The target is a bacterial PRD domain-containing protein: MNLETRLEILHSSSVIDTDTKDIMVKIINMFKDKYNIILTEENASMMVTHISMAIMRVKNNEDIKSIDVAAYQEVLENENYEKVLEIYDDILAISNISFPEDEKKYILVNICVILENI

The starting binder is a 126-residue nanobody (VHH): QVQLQESGGGLVQPGSSLRLSCAASGFSIGLYEMHWVRQAPGKGPEWVSIIDGVLGRTNYATSVKGRFSISRDNPSKTLYLQMNSLRPEDSAVYYCARSLRGGGGGYYDLDDLDYRGQGTQVTVSS

The site combines helical target residues, including Ala71, Glu74, Tyr106, Val109, Val113, Glu116 and Asn117, with a loop spanning Ile64 to Asp68. The binder's CDR1 lies against the helices, CDR2 meets the loop and target Tyr106, and CDR3 reaches target Asn117. Numbering is sequential along each chain rather than by an antibody scheme, and all mutations are in the binder. Every structure and binding effect described here is computed, not measured.

Once p.Gly30Glu/p.Leu55Tyr/p.Arg101Val is introduced, the nanobody is predicted to become a weaker binder. In the starting design, binder Leu55 rests on target Tyr106, while binder Gly30 and Arg101 only graze the surface. The variant cannot be placed reliably, so its contacts offer no explanation, and the starting sequence remains the working design.

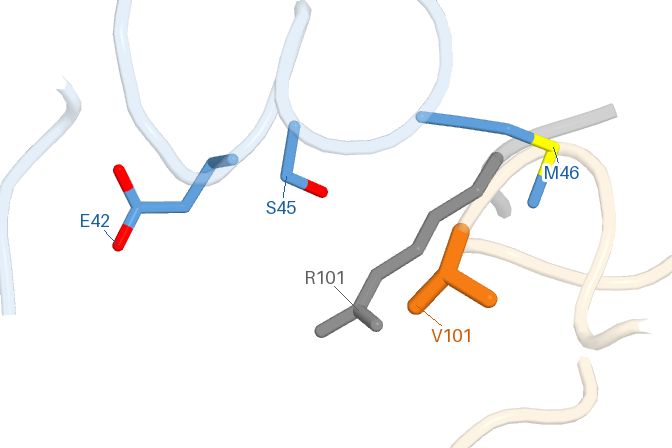
The p.Arg101Val site is overlaid on the earlier pose, with the old side chain in gray, the new one in orange, and target Glu42, Ser45 and Met46 in blue. The close-ups each come from a single predicted structure, whose polar contacts are dashed; the description keeps to bonds found in a majority of the models.

The p.Phe27Tyr/p.Tyr32Gln/p.Arg101Lys variant is expected to show far weaker binding than the working design. Binder Tyr32 normally covers target Val113 and hydrogen bonds to target Glu116 and Asn117, whereas the other two positions make little contact. Losing that ring is a plausible cause, but the mutations are not separated and the new pose is uncertain.

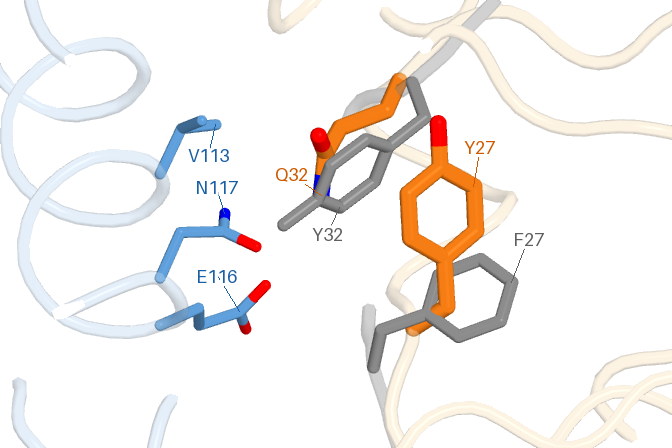
Mutations p.Phe27Tyr/p.Tyr32Gln are overlaid on the earlier pose beside target Val113, Glu116 and Asn117.

The binder bearing p.Ser28Gly is predicted to underperform the working design by a wide margin. The serine sits against target Glu74 and hydrogen bonds to target Asn78 and Glu116. Glycine removes the hydroxyl and loosens the backbone, either of which may explain why no dependable pose emerges.

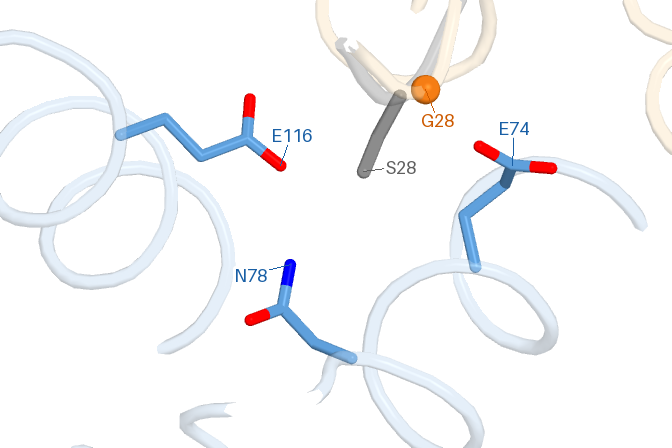
Mutation p.Ser28Gly is shown on the earlier pose with target Glu74, Asn78 and Glu116.

Once p.Leu31Asp/p.Arg98Ser/p.Arg101Asp is introduced, modelled binding becomes much weaker and the complex is poorly defined. Binder Leu31 originally lies against target Ala71, Glu74 and Val109, and binder Arg98 hydrogen bonds to target Asn117. An aspartate at position 31 probably suits neither the nonpolar surface nor the nearby acid, although the arginine replacements may also contribute.

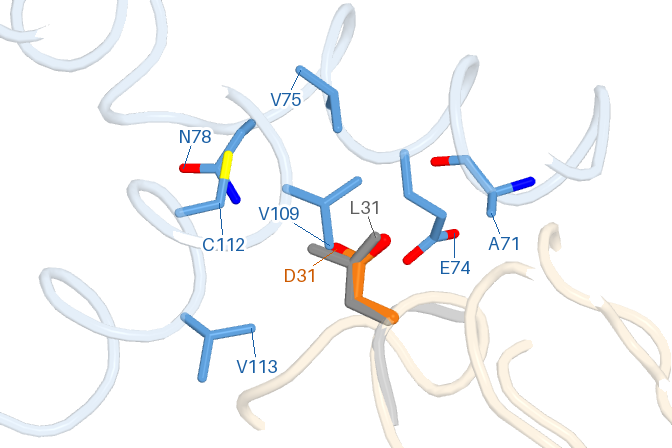
Mutation p.Leu31Asp is overlaid on the earlier pose among target residues including Ala71, Glu74, Val109 and Val113.

The p.Tyr32Met variant is expected to bind far more weakly than the working design. Methionine keeps a hydrophobic character suited to target Val113, but lacks the flat ring and the hydroxyl available to target Glu116 and Asn117. Its placement is unreliable, suggesting that hydrophobicity alone is insufficient here.

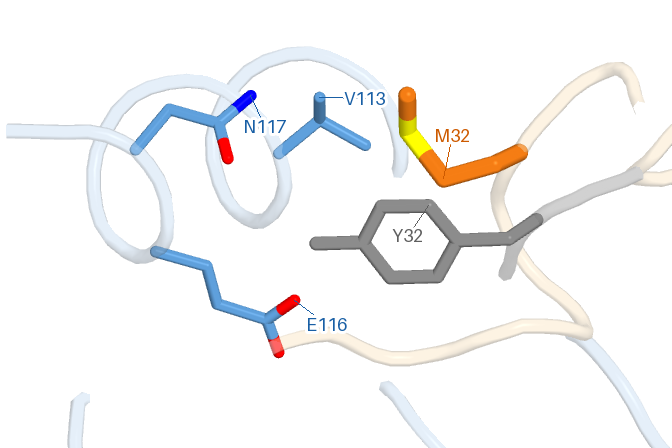
Mutation p.Tyr32Met is shown with target Val113, Glu116 and Asn117.

The binder bearing p.Leu55Phe is predicted to outperform the working design. Where leucine rests only on target Tyr106, phenylalanine also reaches target Lys65, Ser66 and Ile67, so the broader aromatic side chain appears to bridge helix and loop. Binder Leu31 additionally gains contact with target Cys112. The mutation is carried forward into the working design.

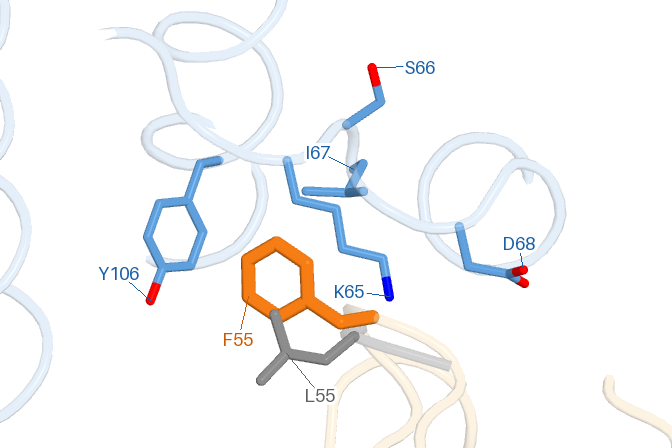
Mutation p.Leu55Phe is shown with target Lys65, Ser66, Ile67, Asp68 and Tyr106.

Once p.Val54Leu/p.Arg57Met/p.Gly102Arg is introduced, predicted binding becomes weaker. Binder residue 54 keeps its backbone hydrogen bond with target Asp68 and its contact with target Tyr106, but trades target Ile67 for Val109. Binder Met57 removes a positive charge near target Lys65 without making a lasting contact, and binder Arg102 takes over from Arg101 against target Met46. Poorer packing on the loop may outweigh the relief of repulsion, though no single mutation is isolated.

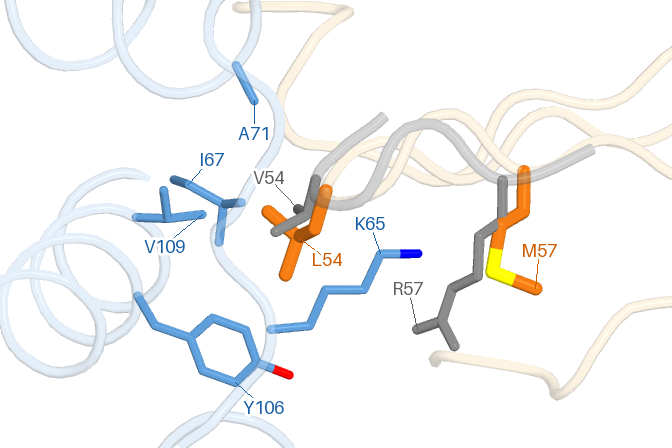
Mutations p.Val54Leu/p.Arg57Met are shown with target Lys65, Ile67, Ala71, Tyr106 and Val109.

The p.Tyr32His variant is expected to show much weaker binding than the working design, and its pose is unresolved. Histidine is aromatic and can form hydrogen bonds, but it is shorter than tyrosine. It may be unable to reach target Glu116 and Asn117 while covering target Val113.

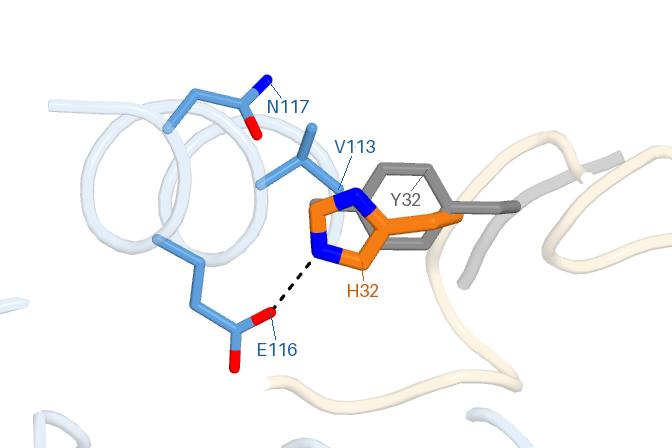
Mutation p.Tyr32His appears beside target Val113, Glu116 and Asn117.

The binder bearing p.Tyr32Leu is predicted to fall far short of the working design. No reliable complex is obtained, but a leucine side chain cannot hydrogen bond to target Glu116 or Asn117. Together with methionine and histidine, it suggests that this position needs tyrosine's combination of ring, reach and polar tip.

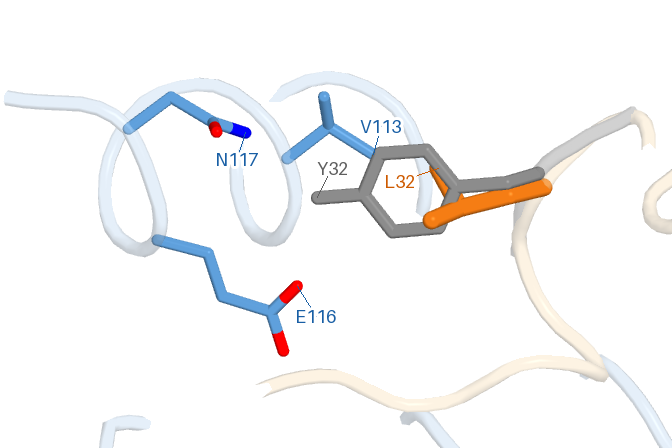
Mutation p.Tyr32Leu is overlaid on the earlier pose with target Val113, Glu116 and Asn117.

Once p.Ile29Phe is introduced, the nanobody is predicted to become a tighter binder. Isoleucine only brushes target Glu74, whereas phenylalanine hydrogen bonds to it through the backbone. Binder Ser28 gains packing against target Glu74 but loses its bond to target Asn78, and binder Leu31 exchanges target Cys112 for Val75 and Val113. Binder Arg57 also no longer lies close to the like charge of target Lys65. The benefit may therefore come from a reseating of CDR1 rather than direct contact by the ring. This mutation joins p.Leu55Phe in the working design.

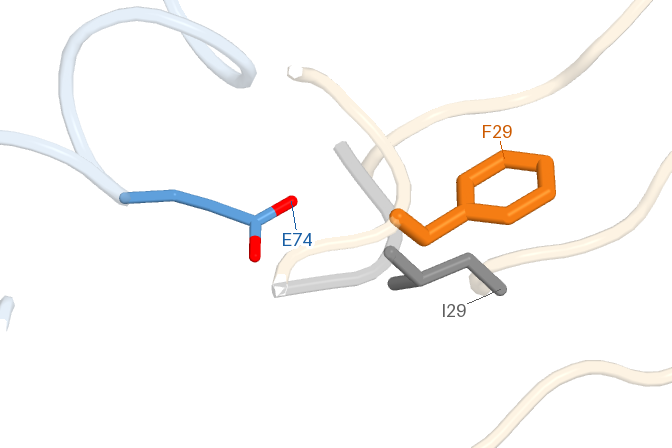
Mutation p.Ile29Phe is shown with target Glu74.

The p.Ser28Gly/p.Gly30Asp/p.Gly105Arg variant is expected to bind far more weakly than the working design. It removes the binder Ser28 hydroxyl, a loss already costly alone, and adds an acid where binder Gly30 makes a backbone hydrogen bond to target Glu74. Binder Gly105 has no persistent contact to lose. Charge repulsion may compound the damage, but there is no trustworthy pose to confirm it.

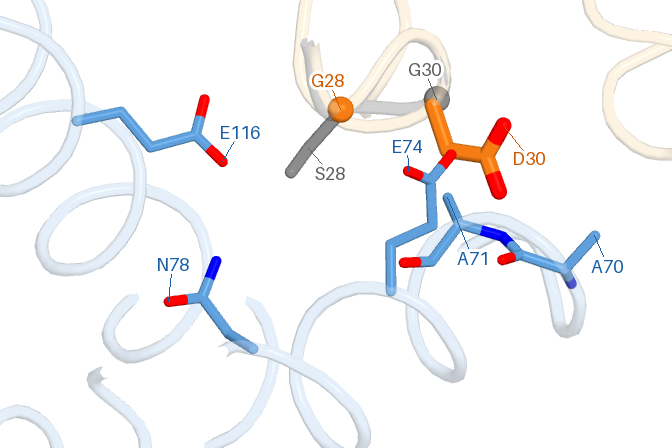
Mutations p.Ser28Gly/p.Gly30Asp are overlaid on the earlier pose with target Ala70, Ala71, Glu74, Asn78 and Glu116.

The binder bearing p.Ser28Arg is predicted to underperform the working design. Arginine forms salt bridges with target Glu74 and Glu77 and bonds to the latter's backbone, but gives up the serine's hydrogen bond to target Glu116. Binder Leu31 also loses contact with target Ala71 and Val75, and binder Arg101 loses a salt bridge with target Glu41. The long side chain seems to gain its charge pairs at the expense of the surrounding fit.

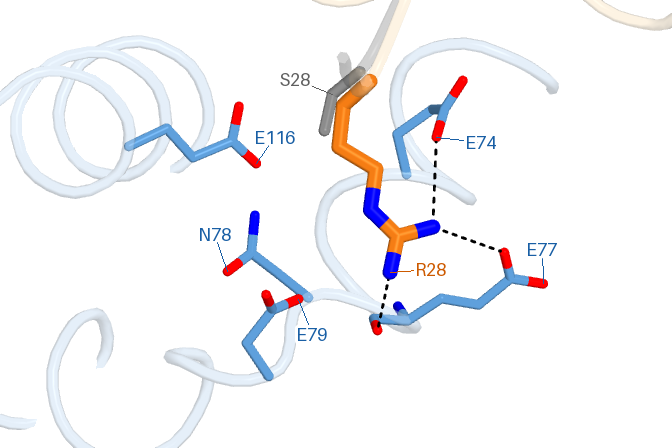
Mutation p.Ser28Arg is shown with target Glu74, Glu77, Asn78, Glu79 and Glu116.

Once p.Gly53Gln is introduced, computed binding becomes far weaker. This CDR2 glycine only skims target Asp68 and Ala71, and the variant has no settled pose, so contacts do not explain the loss. A side chain here might crowd the interface or distort the backbone that presents binder Val54 and Phe55.

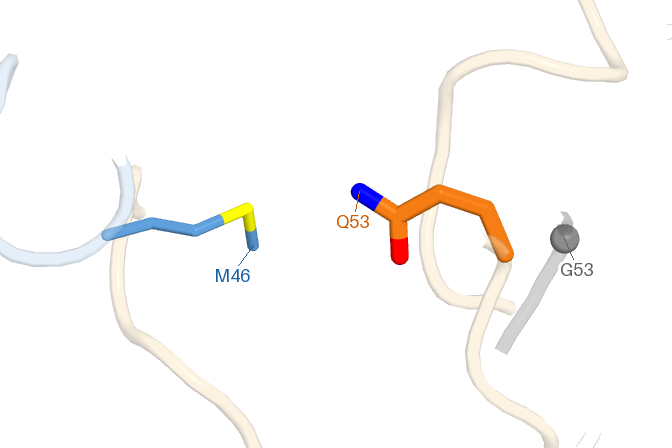
Mutation p.Gly53Gln is shown with target Met46.

The p.Ser28Asn/p.Tyr32Thr/p.Gly103Ser variant is expected to show far weaker binding than the working design. Binder Ser28 and Tyr32 both hydrogen bond to target Glu116 beforehand, while binder Gly103 makes no stable contact. Asparagine and threonine remain polar but probably present their groups at unsuitable distances, although the combined mutations and uncertain pose leave this open.

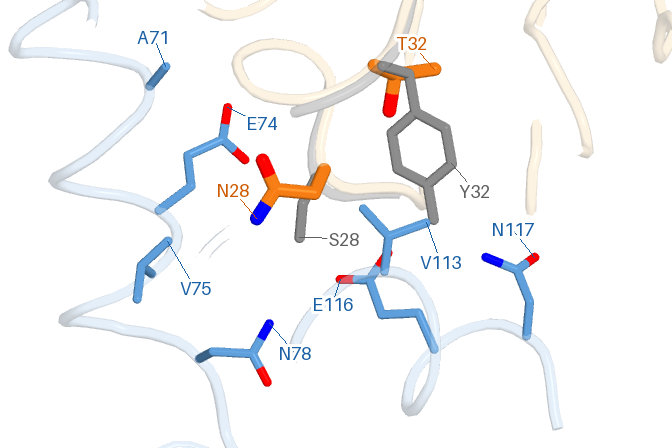
Mutations p.Ser28Asn/p.Tyr32Thr are overlaid on the earlier pose near target Glu74, Asn78, Val113, Glu116 and Asn117.

The binder bearing p.Gly30Gln is predicted to perform far below the working design, with no well-defined complex. The glycine backbone lies close enough to hydrogen bond to target Glu74. Because glutamine is uncharged, the loss points to limited room or an altered loop shape rather than repulsion.

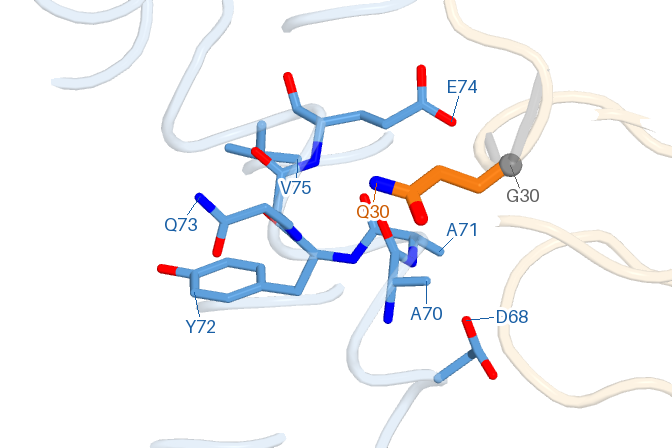
Mutation p.Gly30Gln is shown on the earlier pose with target residues including Asp68, Ala70, Ala71 and Glu74.

Once p.Gly30Phe/p.Glu33Met/p.Gly103Tyr is introduced, the nanobody is predicted to become a much weaker binder. Binder Glu33 scarcely meets target Met46 and binder Gly103 has no regular partner, which makes a bulky ring at position 30, next to target Glu74, a plausible cause. The variant cannot be positioned with confidence, and the other mutations may share responsibility.

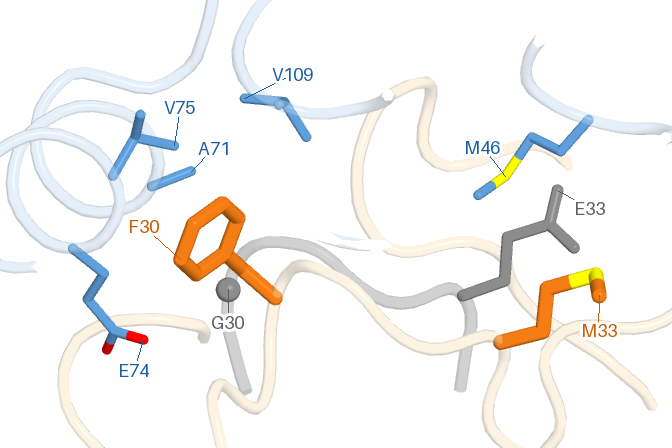
Mutations p.Gly30Phe/p.Glu33Met are shown with target Met46, Ala71, Glu74, Val75 and Val109.

The p.Gly30Ser/p.Arg57Asn/p.Arg101Gly variant is expected to show stronger binding than the working design. Binder Ser30 keeps the backbone bond to target Glu74, adds a side-chain hydrogen bond to it, and nestles against target Ala71 and Glu74. Binder Asn57 has no steady partner, where arginine only grazes target Tyr106. Removing binder Arg101 sacrifices the salt bridge with target Glu41 but also eliminates a like charge near target Arg6. Elsewhere, binder Leu100 gains contact with target Asn117, and binder Leu31 loses target Val75. Serine appears small enough to fit where glutamine does not, although the gain cannot be assigned to one mutation. All three are carried forward.

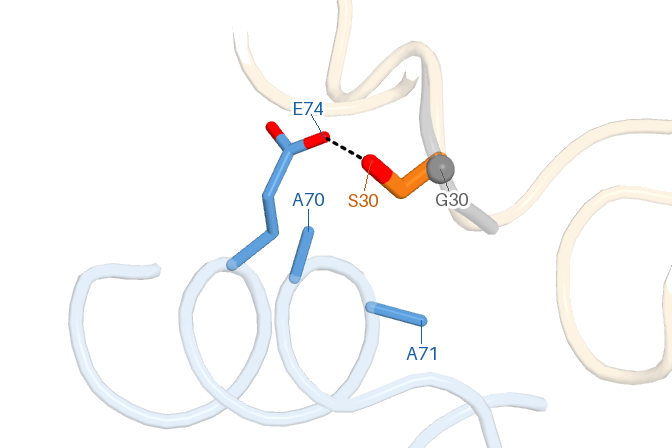
Mutation p.Gly30Ser is shown with target Ala70, Ala71 and Glu74.

The best design overall carries p.Ile29Phe/p.Gly30Ser/p.Leu55Phe/p.Arg57Asn/p.Arg101Gly: QVQLQESGGGLVQPGSSLRLSCAASGFSFSLYEMHWVRQAPGKGPEWVSIIDGVFGNTNYATSVKGRFSISRDNPSKTLYLQMNSLRPEDSAVYYCARSLGGGGGGYYDLDDLDYRGQGTQVTVSS

It is predicted to bind far better than the starting nanobody, and its interface is modelled with moderate confidence.

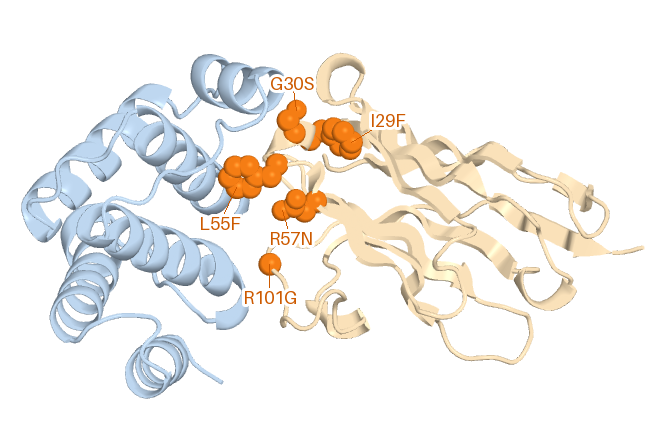
The whole complex is shown with the target in pale blue, the binder in pale orange, and side chains that differ from the start as orange spheres.

For this target, the predictions favor an interface carried by CDR1 and CDR2. In CDR1, they favor a small hydrogen-bonding serine at position 28 for target Glu116, and tyrosine at position 32 to cover target Val113 while bonding to Glu116 and Asn117. Binder Leu31 supplies nonpolar contact with target Ala71, Val109 and Val113. Phenylalanine is preferred to isoleucine at position 29, apparently indirectly, and position 30 is best kept small, with serine able to engage target Glu74.

In CDR2, the favored arrangement is glycine at position 53, valine at 54 pairing its backbone with target Asp68, and phenylalanine at 55 spanning the target loop and Tyr106. Binder Arg98 and Leu100 add support at target Asn117, as do framework Asn74 and Pro75 at target Asp68 and Ala70. The predictions disfavor replacing binder Tyr32 or Ser28, placing long side chains at positions 30 or 53 and, less certainly, putting acids beside target Glu74. They also caution against new salt bridges that come at the cost of established packing.